# Side-chain replacements in a minibinder against very short patch repair endonuclease

The surface of very short patch repair endonuclease that the binder came to cover was formed by two helical stretches, far apart in sequence, and adjoining loop residues. It presented a mixture of nonpolar, polar and charged side chains.

Target sequence: MKSKHGFETSRERSQLMRKIRSKDTGPEKALRKLLWNAGIRYRKNVKKLPGSPDLVIQKHRVAIFIDGEFWHGHNWEDKKQKLKTNKEYWIPKIEKNIVRDQATNHKLEYLGYKVLRFWQHEIEQNPAMCYLKVMQAIEK

Starting binder, a three-helix design of 68 residues: DFRKLLREAARAATAIKNDDDEESRRIYKKLEKALARAADHGGNPSSYREIRRLVEEYRRYVRRRRRR

In silico complex, binder last:
Amino acid sequence: MKSKHGFETSRERSQLMRKIRSKDTGPEKALRKLLWNAGIRYRKNVKKLPGSPDLVIQKHRVAIFIDGEFWHGHNWEDKKQKLKTNKEYWIPKIEKNIVRDQATNHKLEYLGYKVLRFWQHEIEQNPAMCYLKVMQAIEK
Amino acid sequence: DFRKLLREAARAATAIKNDDDEESRRIYKKLEKALARAADHGGNPSSYREIRRLVEEYRRYVRRRRRR
């Protein structure tokens, strides 16, 4: 929507778009759009549940996590060997996160939830595949 | 409506995902690509028409399989 006077600079548009993108976290945005367009109601950042899932579809008890590759140890055995700086700091932190993620999955499954974990790169590269996996979990 | 179409597309993709023939794999990949475009561009008319066409292709595929 342009202003009443039509005085909108390219710089002002760029700043507004950055705010919009910041509020909608980038990797999960495409997945959320597909779910929303399909009429699937979900809640974001549900802190009440173990692990604070990024998305929850409560009607079908589906909990969704969107994991950063570094913090959650994507290809960890390979990356652990290639880690060059601050190994004594990072290795314990990442390995603790991996163990915690497994424990969180078990806690949610005990509560009757189906747990889906997507890497950020999976959502960025193929949000349709992520959507299909969510819908498959819902249809069960 | 687009909501129902997206759900129908997901059911179609799930139903043919594990079929072991070239036509089912081709339909699945087309649906996957069309859904990726819909994620980027929302429910615009182009996305709607593309996905609707692919769901119809799936229905024709299923009818041919049943006649065997």
């Amino acid at each position: 929507m342009k202003s009443k006077h039509g005085f909108e600079t390219s710089r002002e548009r760029s700043q507004l778009m950055r705010k919009i993108r910041s509020k909608d976290t980038g990797p999960e945005k495409a997945l959320r759009k597909l779910l929303w367009n399909a009429g699937i109601r979900y809640r974001k950042n549900v802190k009440k549940l173990p692990g604070s899932p990024d998305l929850v579809i409560q009607k079908h008890r589906v909990a969704i996590f969107i994991d950063g590759e570094f913090w959650h140890g994507h290809n960890w055995e390979d990356k652990k060997q290639k880690l060059k700086t601050n190994k004594e700091y990072w290795i314990p932190k990442i390995e603790k996160n991996i163990v915690r993620d497994q424990a969180t999955n078990h806690k949610l499954e005990y509560l009757g939830y189906k747990v889906l974990r997507f890497w950020q790169h999976e959502i960025e590269q193929n949000p349709a595949m992520c959507y299909l996996k969510v819908m498959q979990a819902i249809e069960k | 409506d687009f909501r129902k179409l997206l759900r129908e597309a997901a059911r179609a993709a799930t139903a043919i995902k594990n079929d072991d023939d070239e036509e089912s794999r081709r339909i699945y990949k087309k649906l996957e690509k069309a859904l990726a475009r819909a994620a980027d561009h929302g429910g615009n008319p182009s996305s709607y028409r593309e996905i609707r066409r692919l769901v119809e292709e799936y229905r024709r595929y299923v009818r041919r399989r049943r006649r065997r």

All structures and binding effects described here were computed, and none was measured. Each variant was made from the best design up to that point, called the parent sequence, and was compared with it.

(1) The first replacement was Ala13→Gln, in helix 1 of the binder. The starting design could not be placed reliably on the target, so the alanine had no assignable partners. Computed binding went down. The longer, polar side chain left the placement unresolved, and no contacts were available to explain the decline.

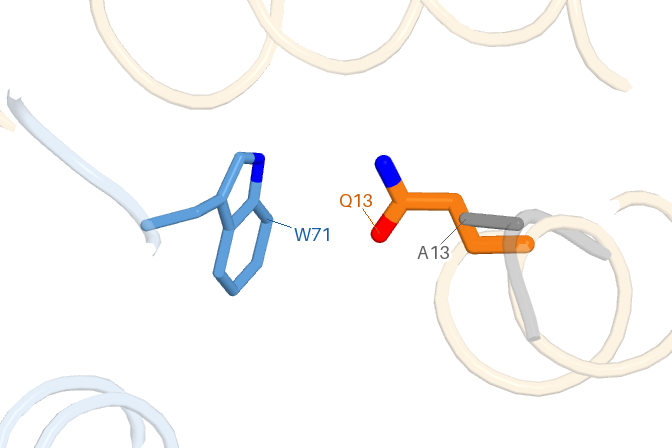
Binder Ala13→Gln with target Trp71, showing the old side chain in gray, the new one in orange and the target in blue. The close-ups each come from a single predicted structure, whose polar contacts are dashed; the text goes by what most predictions agree on, which may be fewer bonds.

(2) Arg3→Lys/Lys33→Arg exchanged basic residues in binder helices 1 and 2, neither of which had a defined contact. The pair was predicted to impair binding. Charge was conserved, and with the binder's position still uncertain, the cause remained unclear.

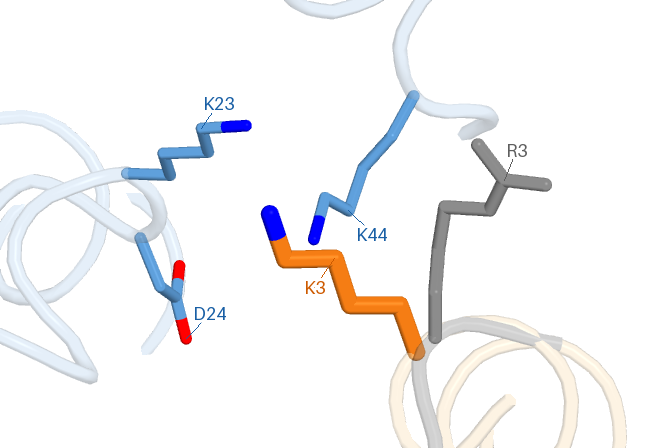
Binder Arg3→Lys with target Lys23, Asp24 and Lys44.

(3) Arg3→Lys/Tyr28→Phe/Glu32→Val shortened a basic side chain in binder helix 1 and removed a hydroxyl and a negative charge from helix 2. The old residues had no established partners. Computed binding stayed about level. The more hydrophobic helix 2 did not settle the binder on a site, and the parent sequence was kept.

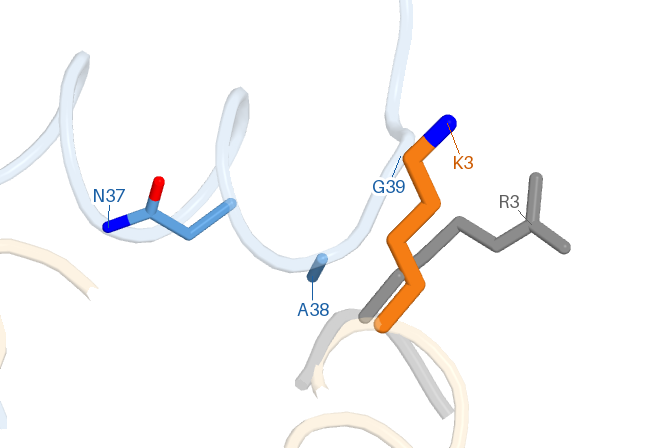
Binder Arg3→Lys beside target Asn37, Ala38 and Gly39.

(4) Ala10→Leu/Tyr28→Trp enlarged a side chain on each of the binder's first two helices, again at positions without known contacts. Predicted binding fell. No dependable arrangement of the complex emerged to show whether either larger residue was in the way.

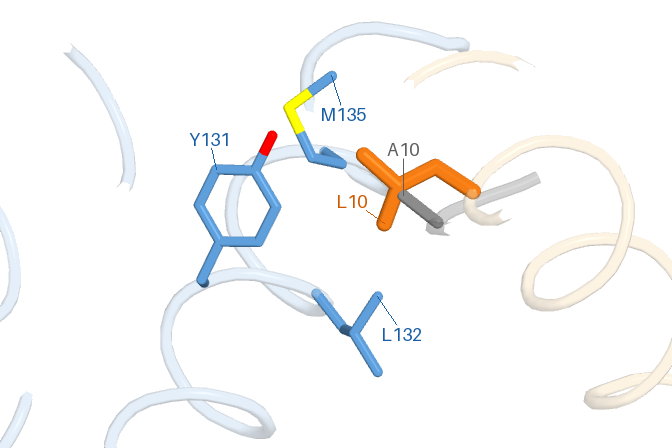
Binder Ala10→Leu with target Tyr131, Leu132 and Met135.

(5) Arg3→Lys/Glu32→Val repeated part of variant 3 while retaining binder Tyr28, with the partners of both old residues still undefined. It made essentially no difference to computed binding. The placement stayed uncertain, and the similar results suggested that the tyrosine hydroxyl mattered little in this background.

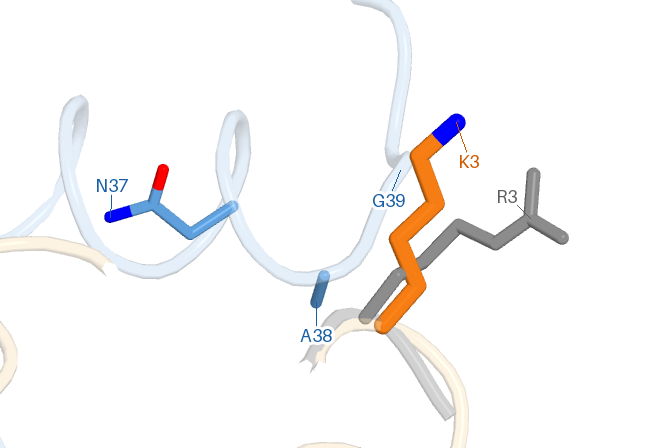
Binder Arg3→Lys near target Asn37, Ala38 and Gly39.

(6) Thr14→Ile replaced a small polar residue, with no assignable contact, near the end of binder helix 1. It was predicted to improve binding greatly. The binder now took up a well-defined position, with Ile14 against target Met135 and Gln136. Isoleucine keeps the branched shape of threonine but has an ethyl group in place of the hydroxyl, which probably suited the methionine and avoided the cost of burying a polar group. This variant became the parent sequence.

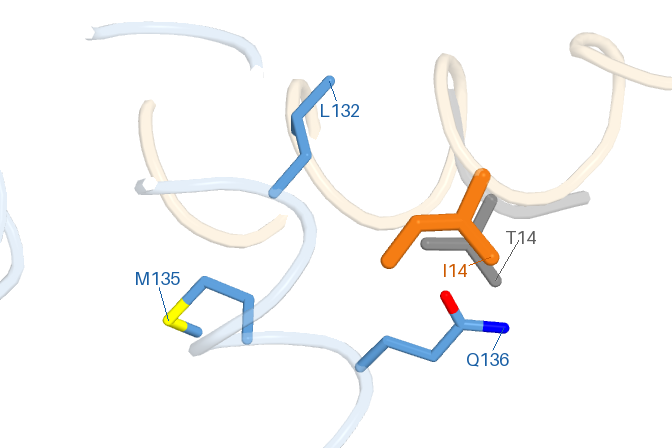
Binder Thr14→Ile with target Leu132, Met135 and Gln136.

(7) Leu6→Phe/Arg7→Asn/Arg11→Lys altered binder helix 1. Leu6 had rested on target Asn37 and Ala38, its backbone hydrogen-bonded to target Tyr131. Arg7 had bonded to the backbone of target Ala38 and lain against target Met135, while Arg11 formed a salt bridge with target Glu139. Computed binding went down. Phe6 lay against target Asn37, Ala38 and Tyr131, and Asn7 kept the backbone bond, but Lys11 only grazed the glutamate and binder positions 7 and 10 lost their packing with the methionine. These losses may have outweighed a new salt bridge between binder Asp40 and target Lys33.

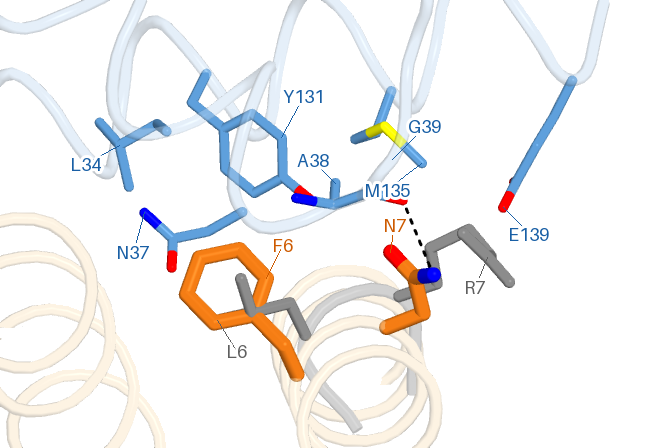
Binder Leu6→Phe/Arg7→Asn with target Asn37, Ala38, Tyr131, Met135 and Glu139.

(8) Leu6→Val/Arg11→His changed the binder leucine lying on target Asn37 and Ala38 and the arginine paired with target Glu139. A large drop in predicted binding followed, and the binder no longer had a reliable position. Valine is shorter and less favorable in a helix, while histidine is mostly uncharged and lacks arginine's reach, so either could have been responsible.

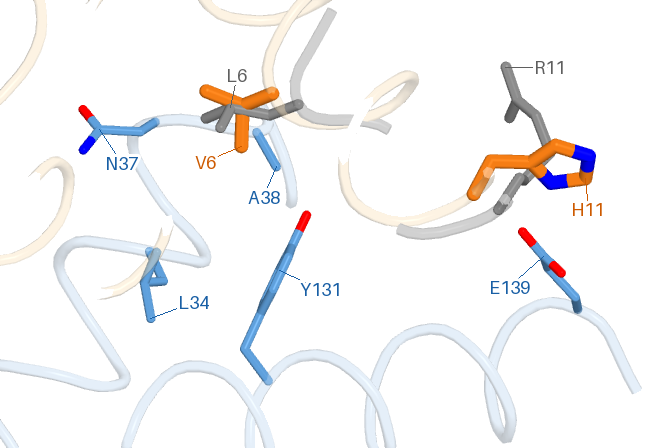
Binder Leu6→Val/Arg11→His with target Leu34, Asn37, Ala38, Tyr131 and Glu139.

(9) Asp40→Ala removed a carboxylate from binder helix 2, at a residue whose backbone had hydrogen-bonded to target Lys33. The replacement was predicted to impair binding. Alanine made only glancing contact with the lysine. Although the lost bond had involved the backbone, the aspartate's negative charge may have helped hold the lysine nearby.

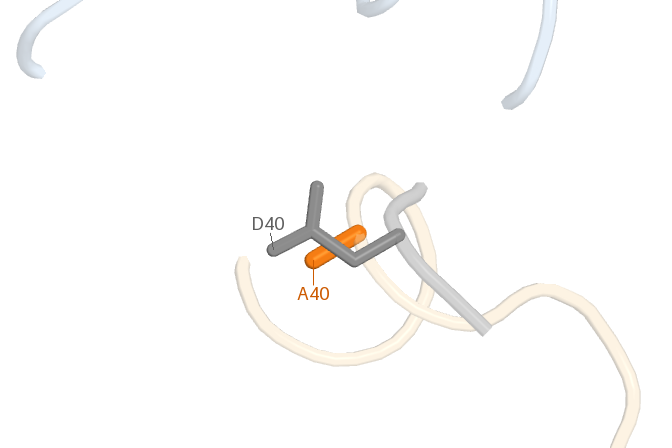
Binder Asp40→Ala, with no target residue near enough to be drawn.

(10) Glu32→Gln/Leu35→Arg/Asp40→Asn made binder helix 2 more positive. Glu32 had hydrogen-bonded to target Asn126, Leu35 had sat against target Tyr131 and Leu132, and the Asp40 backbone had bonded to target Lys33. Computed binding fell sharply, leaving no trustworthy model of the complex. A charged arginine facing a hydrophobic patch was a plausible cause, though it was not tested alone.

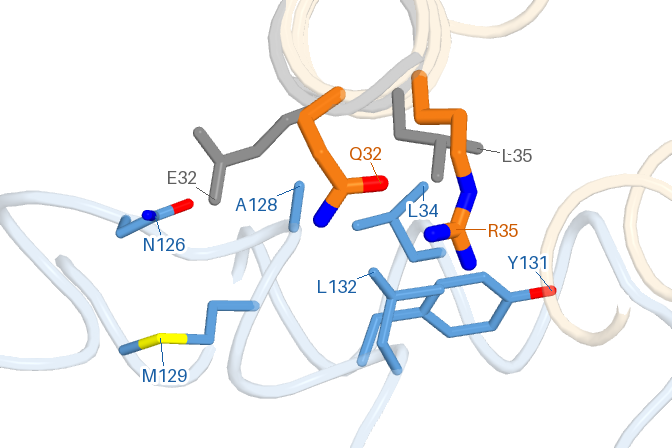
Binder Glu32→Gln/Leu35→Arg with target Leu34, Asn126, Ala128, Tyr131 and Leu132.

(11) Arg7→Leu/Ala10→Phe/Ala38→Val added hydrophobic surface to the binder. Arg7 had engaged target Met135 and the backbone of target Ala38, Ala10 had nestled against target Tyr131 and Met135, and the binder's own Ala38 had brushed target Leu34 and Asn37. The combination was predicted to impair binding severely. The binder's placement became uncertain. Leucine could not supply the arginine's hydrogen bond, and larger residues at the alanine positions may have propped the helices away from the target.

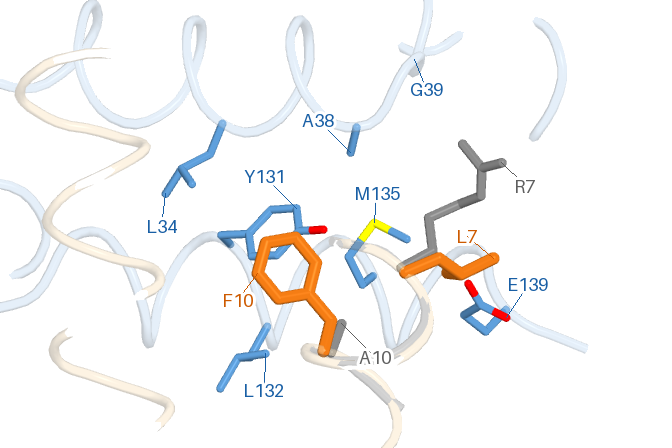
Binder Arg7→Leu/Ala10→Phe with target Ala38, Gly39, Tyr131, Leu132 and Met135.

(12) Phe2→Leu/Tyr28→Ile exchanged two binder aromatics for aliphatic residues. Phe2 had lightly touched target Asn37, and Tyr28 had covered target Leu132. Computed binding went down steeply. Leu2 packed against the asparagine, but Ile28 made no consistent contact, and binder Arg7 and Glu32 lost their packing with target Met135 and Asn126, respectively. Binder Leu35 gained contact with target Leu34. Losing the reach of the ring at position 28 seemed the likelier cause, although the replacements were not separated.

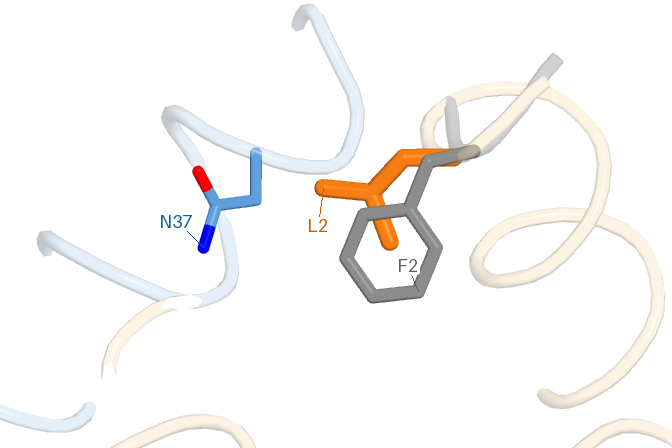
Binder Phe2→Leu beside target Asn37.

(13) Leu6→Val/Tyr28→Glu shortened the binder residue resting on target Asn37 and Ala38 and put an acid where tyrosine had met target Leu132. Predicted binding was much weaker, and the binder could not be located with any certainty. A carboxylate would be a poor partner for leucine. Both variants carrying Val6 also fared badly, which cast suspicion on valine without isolating its effect.

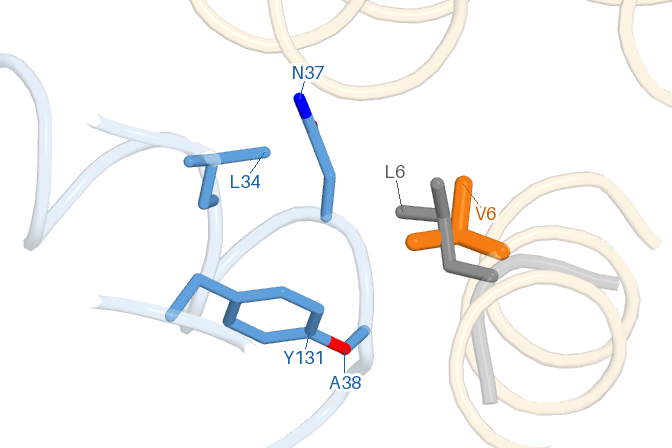
Binder Leu6→Val with target Leu34, Asn37, Ala38 and Tyr131.

(14) Arg3→Lys/Arg25→Gln/Lys29→Glu changed three basic binder residues. Arg3 had lain across target Ala38 and Gly39, whereas the other two had no persistent partners. Computed binding declined. Lys3 kept the same neighbors, and Gln25 and Glu29 found none, so the contacts did not explain the result.

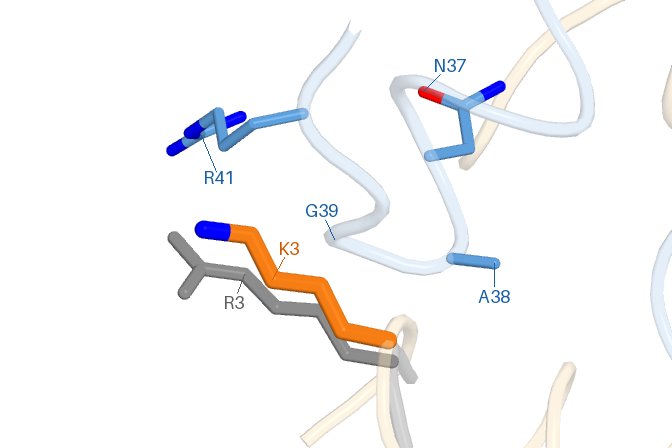
Binder Arg3→Lys with target Asn37, Ala38, Gly39 and Arg41.

(15) Lys17→Glu/Ala36→Asn/Glu56→Arg affected a binder loop, helix 2 and helix 3, respectively. Ala36 had just reached target Pro127 and Ala128, and the others had no regular contact. This variant was predicted to improve binding. Asn36 packed against both target residues and hydrogen-bonded to target Asn126 and the backbone of target Ala128. Glu17 skimmed target Gln136, and Arg56 stayed out of the interface. Binder Arg7 also gained a bond to the backbone of target Gly39 while losing its packing with target Met135. The new amide's fit to polar groups at the start of a target helix was the most likely source of the gain, though it was not isolated. All three replacements entered the parent sequence.

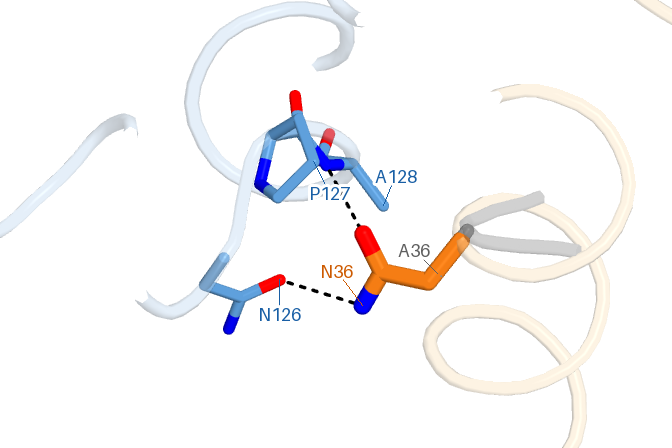
Binder Ala36→Asn with target Asn126, Pro127 and Ala128.

(16) Arg3→Met put a long, neutral side chain at the binder position that had covered target Ala38 and Gly39. Computed binding dropped greatly, and the complex lost its defined arrangement. Those target residues lay at the C-terminal end of a helix, where exposed carbonyls tend to favor a positive charge. That preference might explain why lysine had kept the contacts in variant 14 while methionine could not substitute.

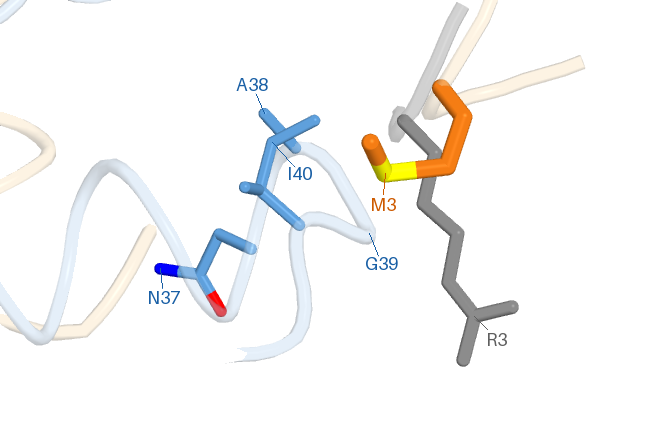
Binder Arg3→Met with target Asn37, Ala38, Gly39 and Ile40.

(17) Ala10→Gly deleted the binder methyl group that had fitted against target Tyr131 and Met135. It was predicted to impair binding by a wide margin. Glycine made only faint contact with target Leu132 and Met135, and binder Leu35 lost its packing with target Tyr131. The replacement probably left a gap and made helix 1 less stable. Leucine and phenylalanine here had appeared only in combinations that also fared worse, consistent with a space sized for alanine.

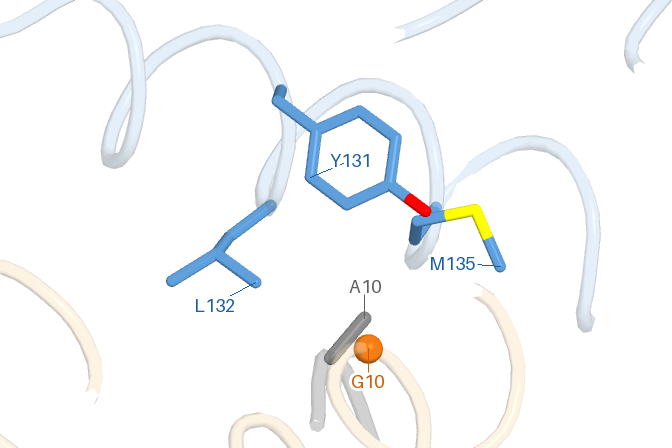
Binder Ala10→Gly with target Tyr131, Leu132 and Met135.

(18) Glu32→Val/Leu35→Ile placed two β-branched residues in binder helix 2. Glu32 had touched and hydrogen-bonded to target Asn126, and Leu35 had contacted target Ala128, Tyr131 and Leu132. Computed binding went up. Ile35 exchanged target Leu132 for target Leu34 and kept the other partners, while Val32 lightly touched target Asn126, Ala128, Met129 and Leu132. Binder Leu6 gained packing with target Tyr131, and binder Arg7 with target Ala38 and Met135, at the cost of its bond to target Gly39. Both helices may have seated more closely, with binder Asn36 still satisfying target Asn126. Val32 had brought no evident benefit in variants 3 and 5, but those preceded a defined interface, so its share here was unknown. Both replacements were kept.

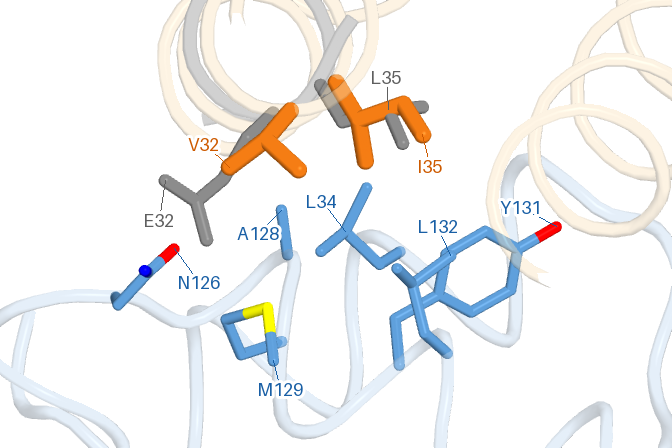
Binder Glu32→Val/Leu35→Ile with target Leu34, Asn126, Ala128, Met129, Tyr131 and Leu132.

The best design overall was variant 18, which carried Thr14→Ile/Lys17→Glu/Glu32→Val/Leu35→Ile/Ala36→Asn/Glu56→Arg. Its modelled interface was well defined, and it was predicted to bind far better than the starting design.

Final sequence: DFRKLLREAARAAIAIENDDDEESRRIYKKLVKAINRAADHGGNPSSYREIRRLVREYRRYVRRRRRR

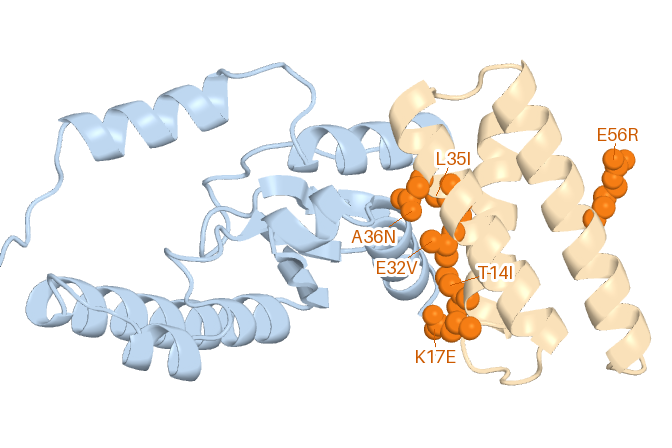
The whole final complex, with the target in pale blue, the binder in pale orange and the side chains that differ from the start as orange spheres.

The predictions favored a close hydrophobic fit over target Leu34, Tyr131, Leu132 and Met135. The clearest evidence supported isoleucine at binder position 14 and alanine at position 10, each examined by a single replacement. Binder Leu6, Ala13, Ile35 and Ala39 completed this surface of small and medium nonpolar side chains.

Around that center, the predictions favored polar residues with suitable reach. Binder Arg3 and Arg7 lay at the helix end formed by target Ala38 and Gly39, binder Arg11 paired with target Glu139, and binder Asn36 bonded to target Asn126 and the backbone of target Ala128. Aspartate was preferred to alanine at binder position 40.

The predictions argued most directly against glycine at binder position 10 and methionine at position 3. On the weaker evidence of combined replacements, they also disfavored valine at 6, loss of arginine at 7 or 11, bulk at 10, a nonaromatic residue at 28 and a positive charge at 35.